User: What chemical problem does this site pose? It lies on a beta-lactamase hydrolase domain-containing protein from an unclassified Rhizobium.

Expert: A binder must cover a glycine-rich loop with little side chain to grip, a helix mixing greasy and polar groups, and a nearby strand. The structures and outcomes here are computed, so every effect on binding is an informed guess rather than a measurement.

User: The target sequence is: MHQIDTNYFVSGQISAEQLAALKDAGFSAVCCMRPDGEGFGQTPFAEIEAAAKALGMKAYYLPVAGGSVPMQHASTLKALLRAEKGKILGYCASGNRSSMLYQLARQAAA

The starting minibinder is: QRLFIKKEGNKLKIYNKKGIQVMNWDMNKMKKDDLLDLFMAIKYFSKSKKIKRLMKKFGKEAKGDDYKEIYKEFLRLLQ

Each step makes replacements in the binder, beginning from the working design, the best so far. What comes of L36N, A41W and F45H?

Expert: L36 rests on target G66, A41 grazes target M100, and F45 lies against target Q103, L104 and Q107. The calculation strongly disfavors the set and finds no reliable pose. Lost hydrophobic contact or a crowding tryptophan could be responsible.

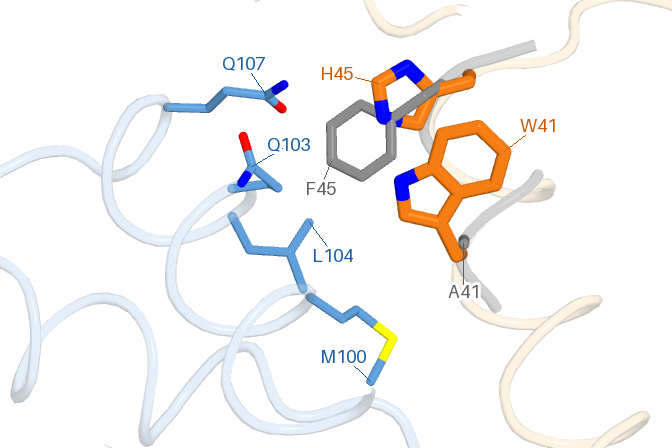
F45H and A41W near target M100, Q103, L104 and Q107, with old side chains gray, new ones orange and target residues blue. Here and below, any dashes link polar atoms that lie close in one sampled model; a bond that most other predictions lack is treated as absent in the text.

User: What about V22Y, M23A, D37E and Y44D?

Expert: V22 and M23, on the binder's third strand, touch target I4, N96, S99 and M100. On its first helix, D37 forms a salt bridge with target R97 and Y44 covers target L104. Predicted binding is far worse, with no dependable pose. Glutamate keeps the charge, but stripping two large side chains probably costs packing.

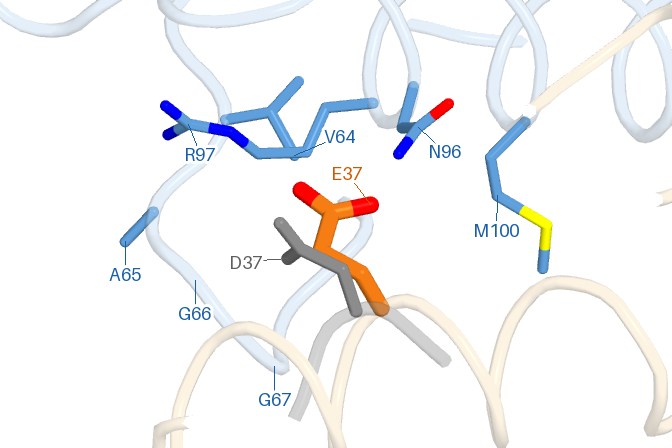
D37E overlaid on the earlier pose, near target G67, N96 and R97.

User: And L3E, N24Y, W25L and D37W?

Expert: L3 touches target Q103, N24 and W25 meet target N96, and D37 pairs with target R97. This is heavily disfavored by the calculation, and the binder's placement is uncertain. Tryptophan cannot make a salt bridge, one plausible cause among several.

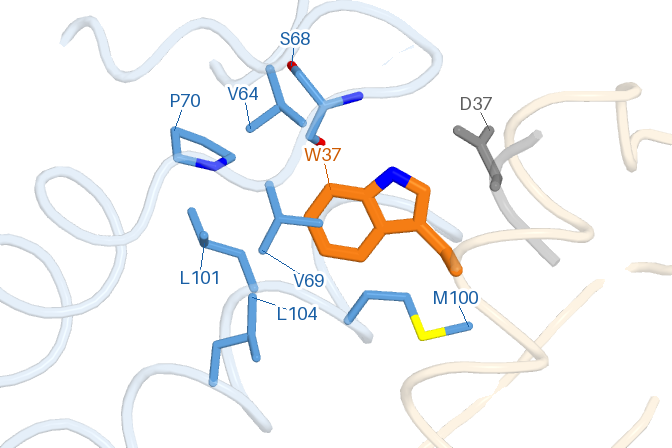
D37W near target V64, V69, M100 and L104.

User: How do L36A, M40F and F45Y fare?

Expert: L36 and M40 cover the target loop at G66, G67 and V69, and F45 meets the target helix. The variant is predicted to bind much worse. F40 reaches target V69, M100 and L104, and Y45 hydrogen-bonds to target Q107, but A36 hardly makes contact and D37's salt bridge disappears. The rigid ring at 40 may shift the helix.

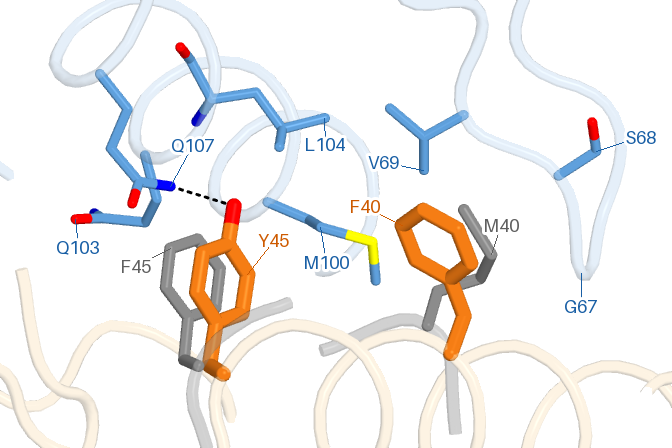
M40F and F45Y near target V69, M100, L104 and Q107.

User: What happens with Q1R, L3I and I20N?

Expert: These loop residues are peripheral: Q1 and L3 lie by target Q103, and I20 brushes target Q3 and I4. The calculation disfavors the step by a wide margin. None of the new residues holds a contact, though such small losses hardly explain the drop.

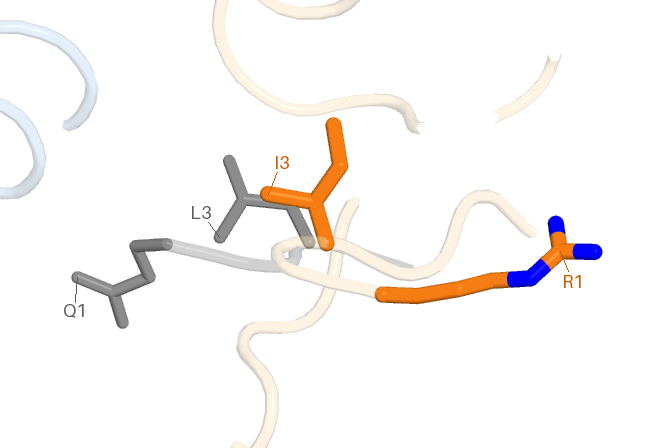
Q1R and L3I, with the old binder overlaid on the new pose.

User: Next come W25F, K47F, I51D and L77N.

Expert: Only W25 has a steady contact, with target N96. The variant is predicted to bind better and becomes the working design. F25 merely skims target N96, but N77, on the third helix, hydrogen-bonds to the target's G66 backbone and to S68. Glycine leaves backbone exposed to polar partners, which may help, although no replacement is isolated.

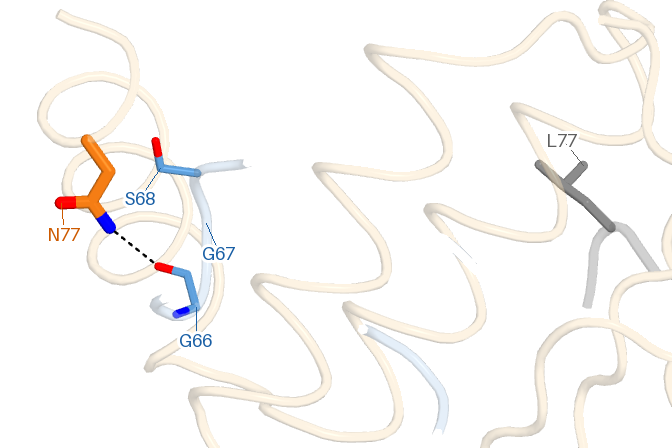
L77N beside target G66, G67 and S68, with the old binder overlaid on the new pose.

User: From there, what do L36V, F45Y and L78E do?

Expert: L36 sits on target G66, F45 spans target M100, Q103, L104 and Q107, and L78 has no lasting contact. The calculation strongly disfavors them. V36 keeps its contact and E78 grazes target G67. Y45 hydrogen-bonds to the target's M100 backbone but leaves L104, so the hydroxyl may cost useful packing.

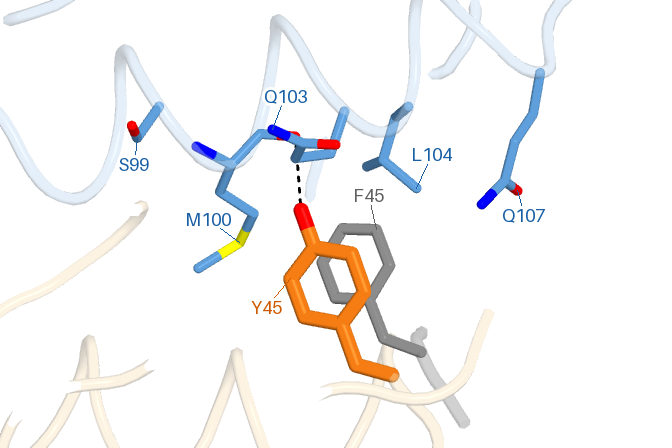
F45Y near target M100, Q103, L104 and Q107.

User: What of I20F, L36N, M40T and N77L?

Expert: I20 brushes the target strand, while L36, M40 and N77 line the target's G66 loop. Binding is predicted to be far worse. F20 gains packing on target Q3, I4 and D5, but N36 scarcely touches, T40 loses target G67 and S68, and L77 loses contact. Added strand contact apparently cannot offset an uncovered loop.

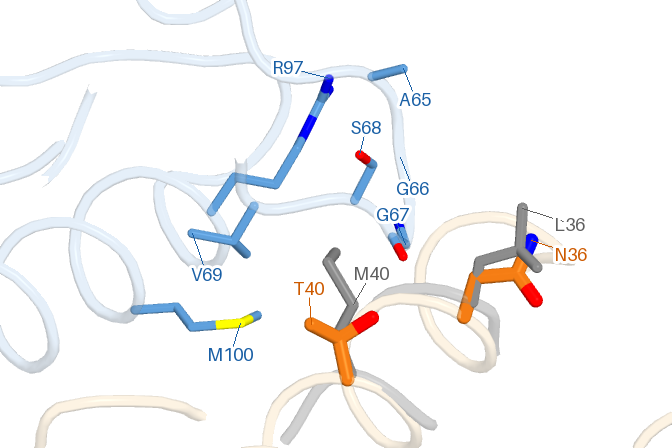
M40T and L36N near target G66, G67, V69 and M100.

User: And N77L together with N24V and F74Y?

Expert: N77 hydrogen-bonds to the target loop, N24's backbone bonds to target N96, and F74 rests on target G67. Predicted binding is about the same, so the working design stays. V24 keeps the backbone bond, Y74 loses contact, and L77 packs on target G67. N77's hydrogen bonds thus seem replaceable.

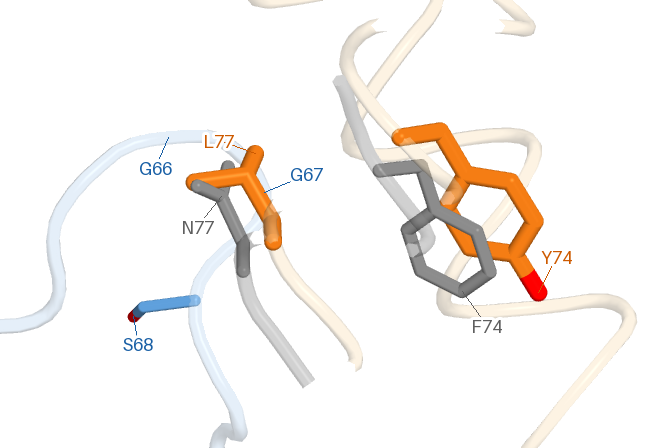
N77L and F74Y beside target G66, G67 and S68.

User: How about Y15F, N24P, D33Q and L36F?

Expert: Y15 has no steady contact, N24 bonds to target N96, D33 sits near the like-charged target E38, and L36 covers target G66. The calculation favors this set, and all four carry forward. Q33 packs on target R97 and F36 on target G66. Relieving repulsion and setting a flat ring against glycine may outweigh the backbone bond lost with proline.

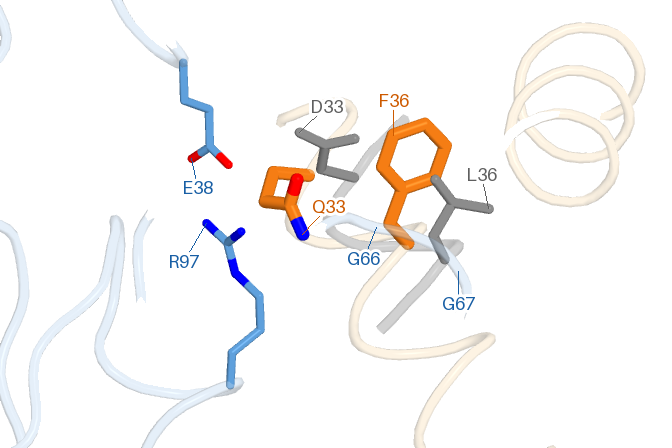
D33Q and L36F near target E38, G66 and R97.

User: What follows from M23H, D34Y, F36Q and D37Q?

Expert: M23 packs on target N96 and M100, D34 skims target S94 and N96, F36 covers target G66, and D37 pairs with target R97. The variant is predicted to bind much worse, with no trustworthy pose. It likely suffers from neutralizing D37 while making two greasy contacts polar.

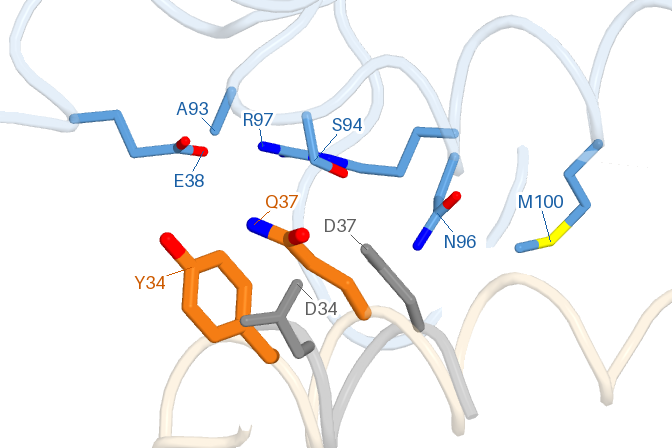
D37Q and D34Y overlaid on the earlier pose, near target S94, N96 and R97.

User: What about M30F, F39L and S46T?

Expert: None steadily touches the target. The calculation strongly disfavors them. The new residues make no contact either, yet D37's salt bridge goes and M40 leaves target G66 and R97. Altered packing within the binder may reposition its helix.

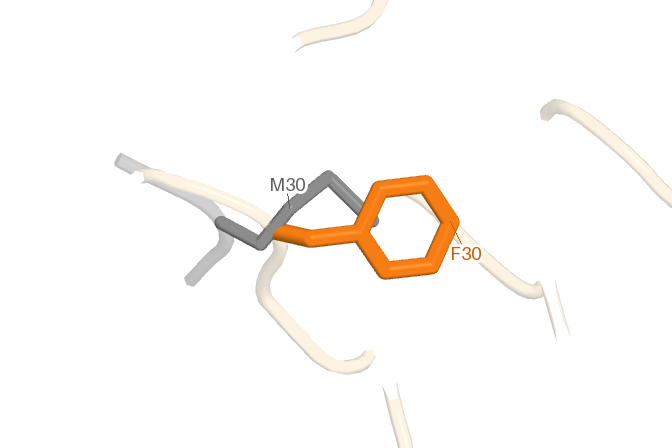
M30F, with no target residue close enough to draw.

User: And K11A, V22I, M40L and R53K?

Expert: K11 and R53 lack steady contacts, V22 meets target S99 and Q103, and M40 spans target G66, G67, R97 and M100. Predicted binding is far worse. I22 adds target I4, but L40 keeps only target G67 and M100, and D37's salt bridge and Y44's hydrogen bond to target V69 vanish. Branched leucine may lack methionine's flexible reach.

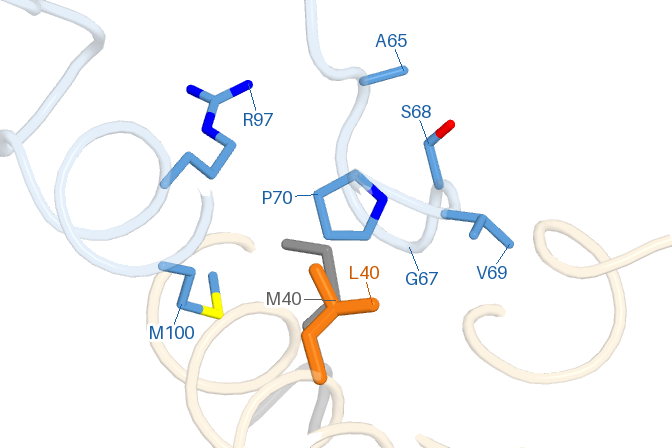
M40L near target G67, R97 and M100.

User: How does K11A do with K43H and K68D?

Expert: Binder K11 and K68 have no steady contact, and K43 just grazes target G67 and S68. The set is sharply disfavored by the calculation, leaving no reliable pose. It removes three positive charges, but the contacts offer no explanation.

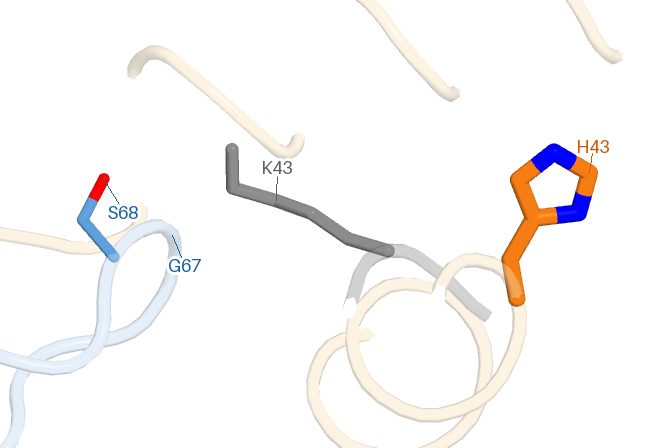
K43H overlaid on the earlier pose, beside target G67 and S68.

User: Then F36L, K43Y, S46N and K63M?

Expert: F36 covers target G66 and K43 skims the same loop, while S46 and K63 make no steady contact. The calculation is essentially indifferent, and nothing carries forward. L36 still packs on target G66, and the others stay clear, suggesting that leucine can stand in for the ring.

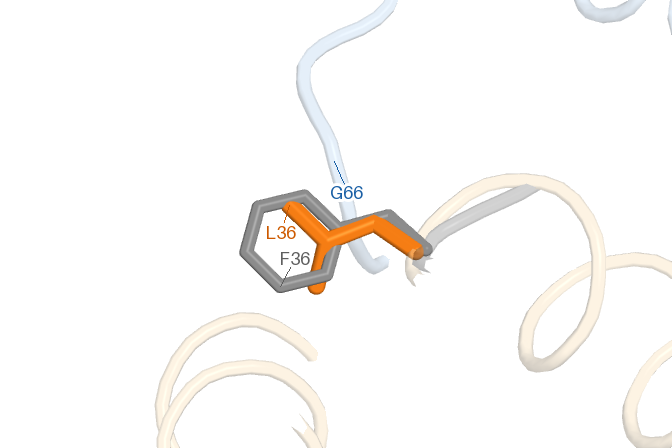
F36L beside target G66.

User: What do F36Y, M40L, K43H and N77K give?

Expert: All four border the target's glycine loop, F36 and M40 closely, K43 and N77 lightly. The variant is predicted to bind far worse and has no convincing pose. M40L and K43H each appeared in an earlier disfavored set, so both are suspects, though neither is tested alone.

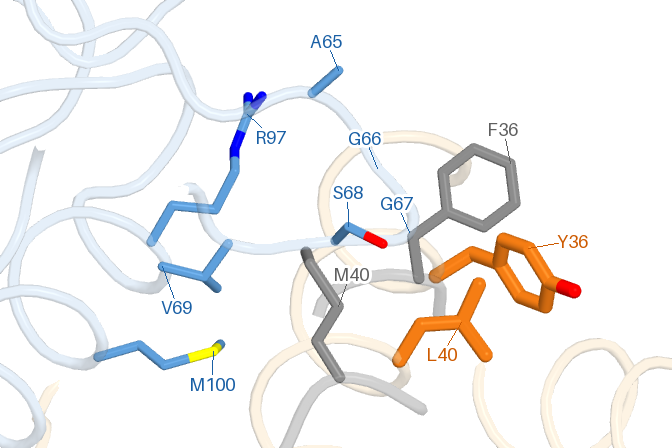
M40L and F36Y overlaid on the earlier pose, near target G66, G67, R97 and M100.

User: What about Q21D, V22G and Y44S?

Expert: The Q21 and V22 backbones bond to target H2 and S99, while Y44 packs on target S68, V69 and L104 and bonds to the V69 backbone. The calculation strongly disfavors this step. The binder adopts a different pose, with none of the three in steady contact. Glycine probably loosens the strand, and serine cannot fill tyrosine's space.

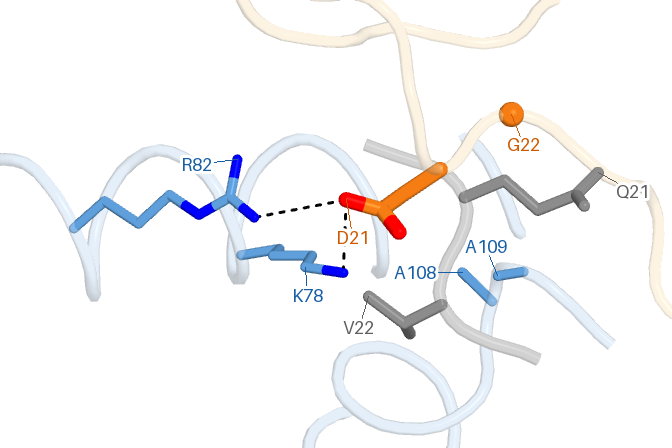
Q21D and V22G, with the old binder overlaid on the new pose and target K78, R82, A108 and A109 drawn.

User: And Q33V, F45L, F74R and N77Y?

Expert: Q33 touches target R97, F45 covers target M100, Q103 and L104, and F74 and, lightly, N77 meet target G67. Binding is predicted to be much worse. L45 keeps its partners, but V33 and Y77 lose contact, R74 only grazes the loop, and D37's salt bridge breaks. Weaker support around the loop and target R97 is a likely cause.

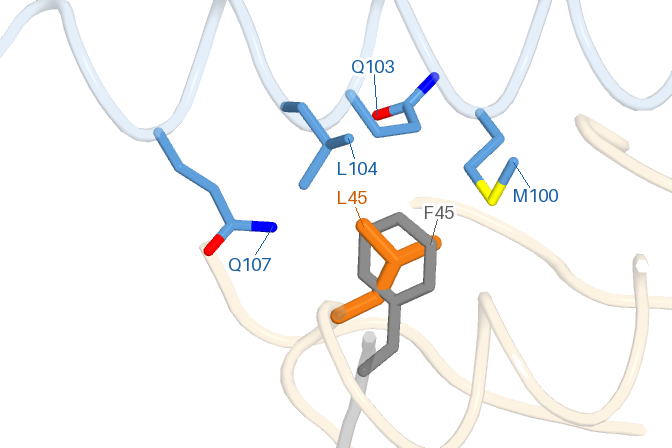
F45L near target M100, Q103 and L104.

User: What comes of P24Q, K63M and N77S?

Expert: P24 barely reaches target N96, K63 has no steady contact, and N77 brushes target G66 and G67. The calculation favors the set, making it the working design. Q24 restores the backbone bond to target N96, and S77 packs on target G66 and bonds to the G67 backbone, while K43 gains a bond to target S68. M63 stays clear, so the recovered backbone NH and compact serine are the likelier contributors.

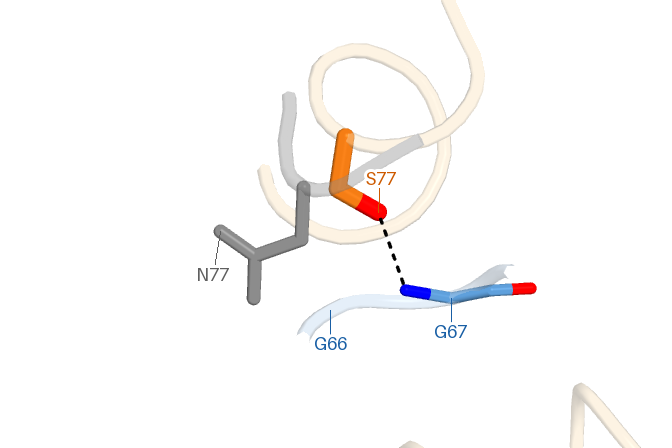
N77S beside target G66 and G67.

User: Which design is best overall, and what does this target want?

Expert: That last one, predicted to bind far better than the start, with a confidently modelled interface: QRLFIKKEGNKLKIFNKKGIQVMQFDMNKMKKQDLFDLFMAIKYFSFSKKDKRLMKKFGKEAMGDDYKEIYKEFLRSLQ

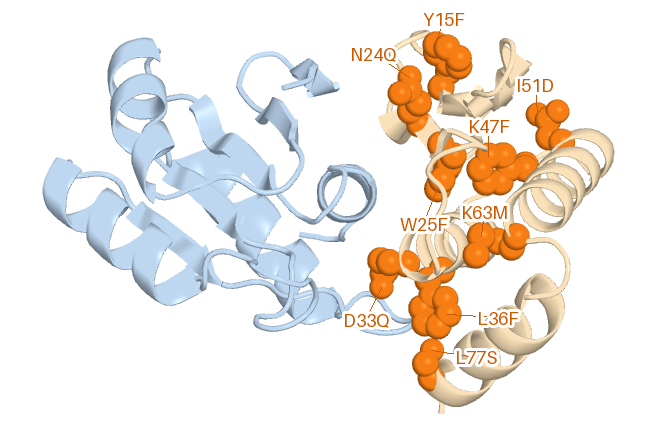
The final complex, with the target pale blue, the binder pale orange and side chains that differ from the start as orange spheres.

The predictions favor a binder helix that carries the interface: aspartate at 37 against target R97, flexible methionine at 40 between the glycine loop and target M100, tyrosine at 44 over target V69 and L104, and phenylalanine at 45 on the target helix. Position 36 suits phenylalanine or leucine against target G66, and 33 suits neutral glutamine near target E38 and R97.

They also favor a strand offering backbone hydrogen bonds from 21, 22 and 24 to target H2, S99 and N96, with valine at 22 and methionine at 23. Serine at 77 suits the exposed loop backbone, though that position tolerates some variety.

The calculation disfavors sets that put small or polar residues at 36, replace 37, 40, 44 or 45, or disturb the salt bridge from a distance. Because replacements always come in groups, these preferences remain inferences.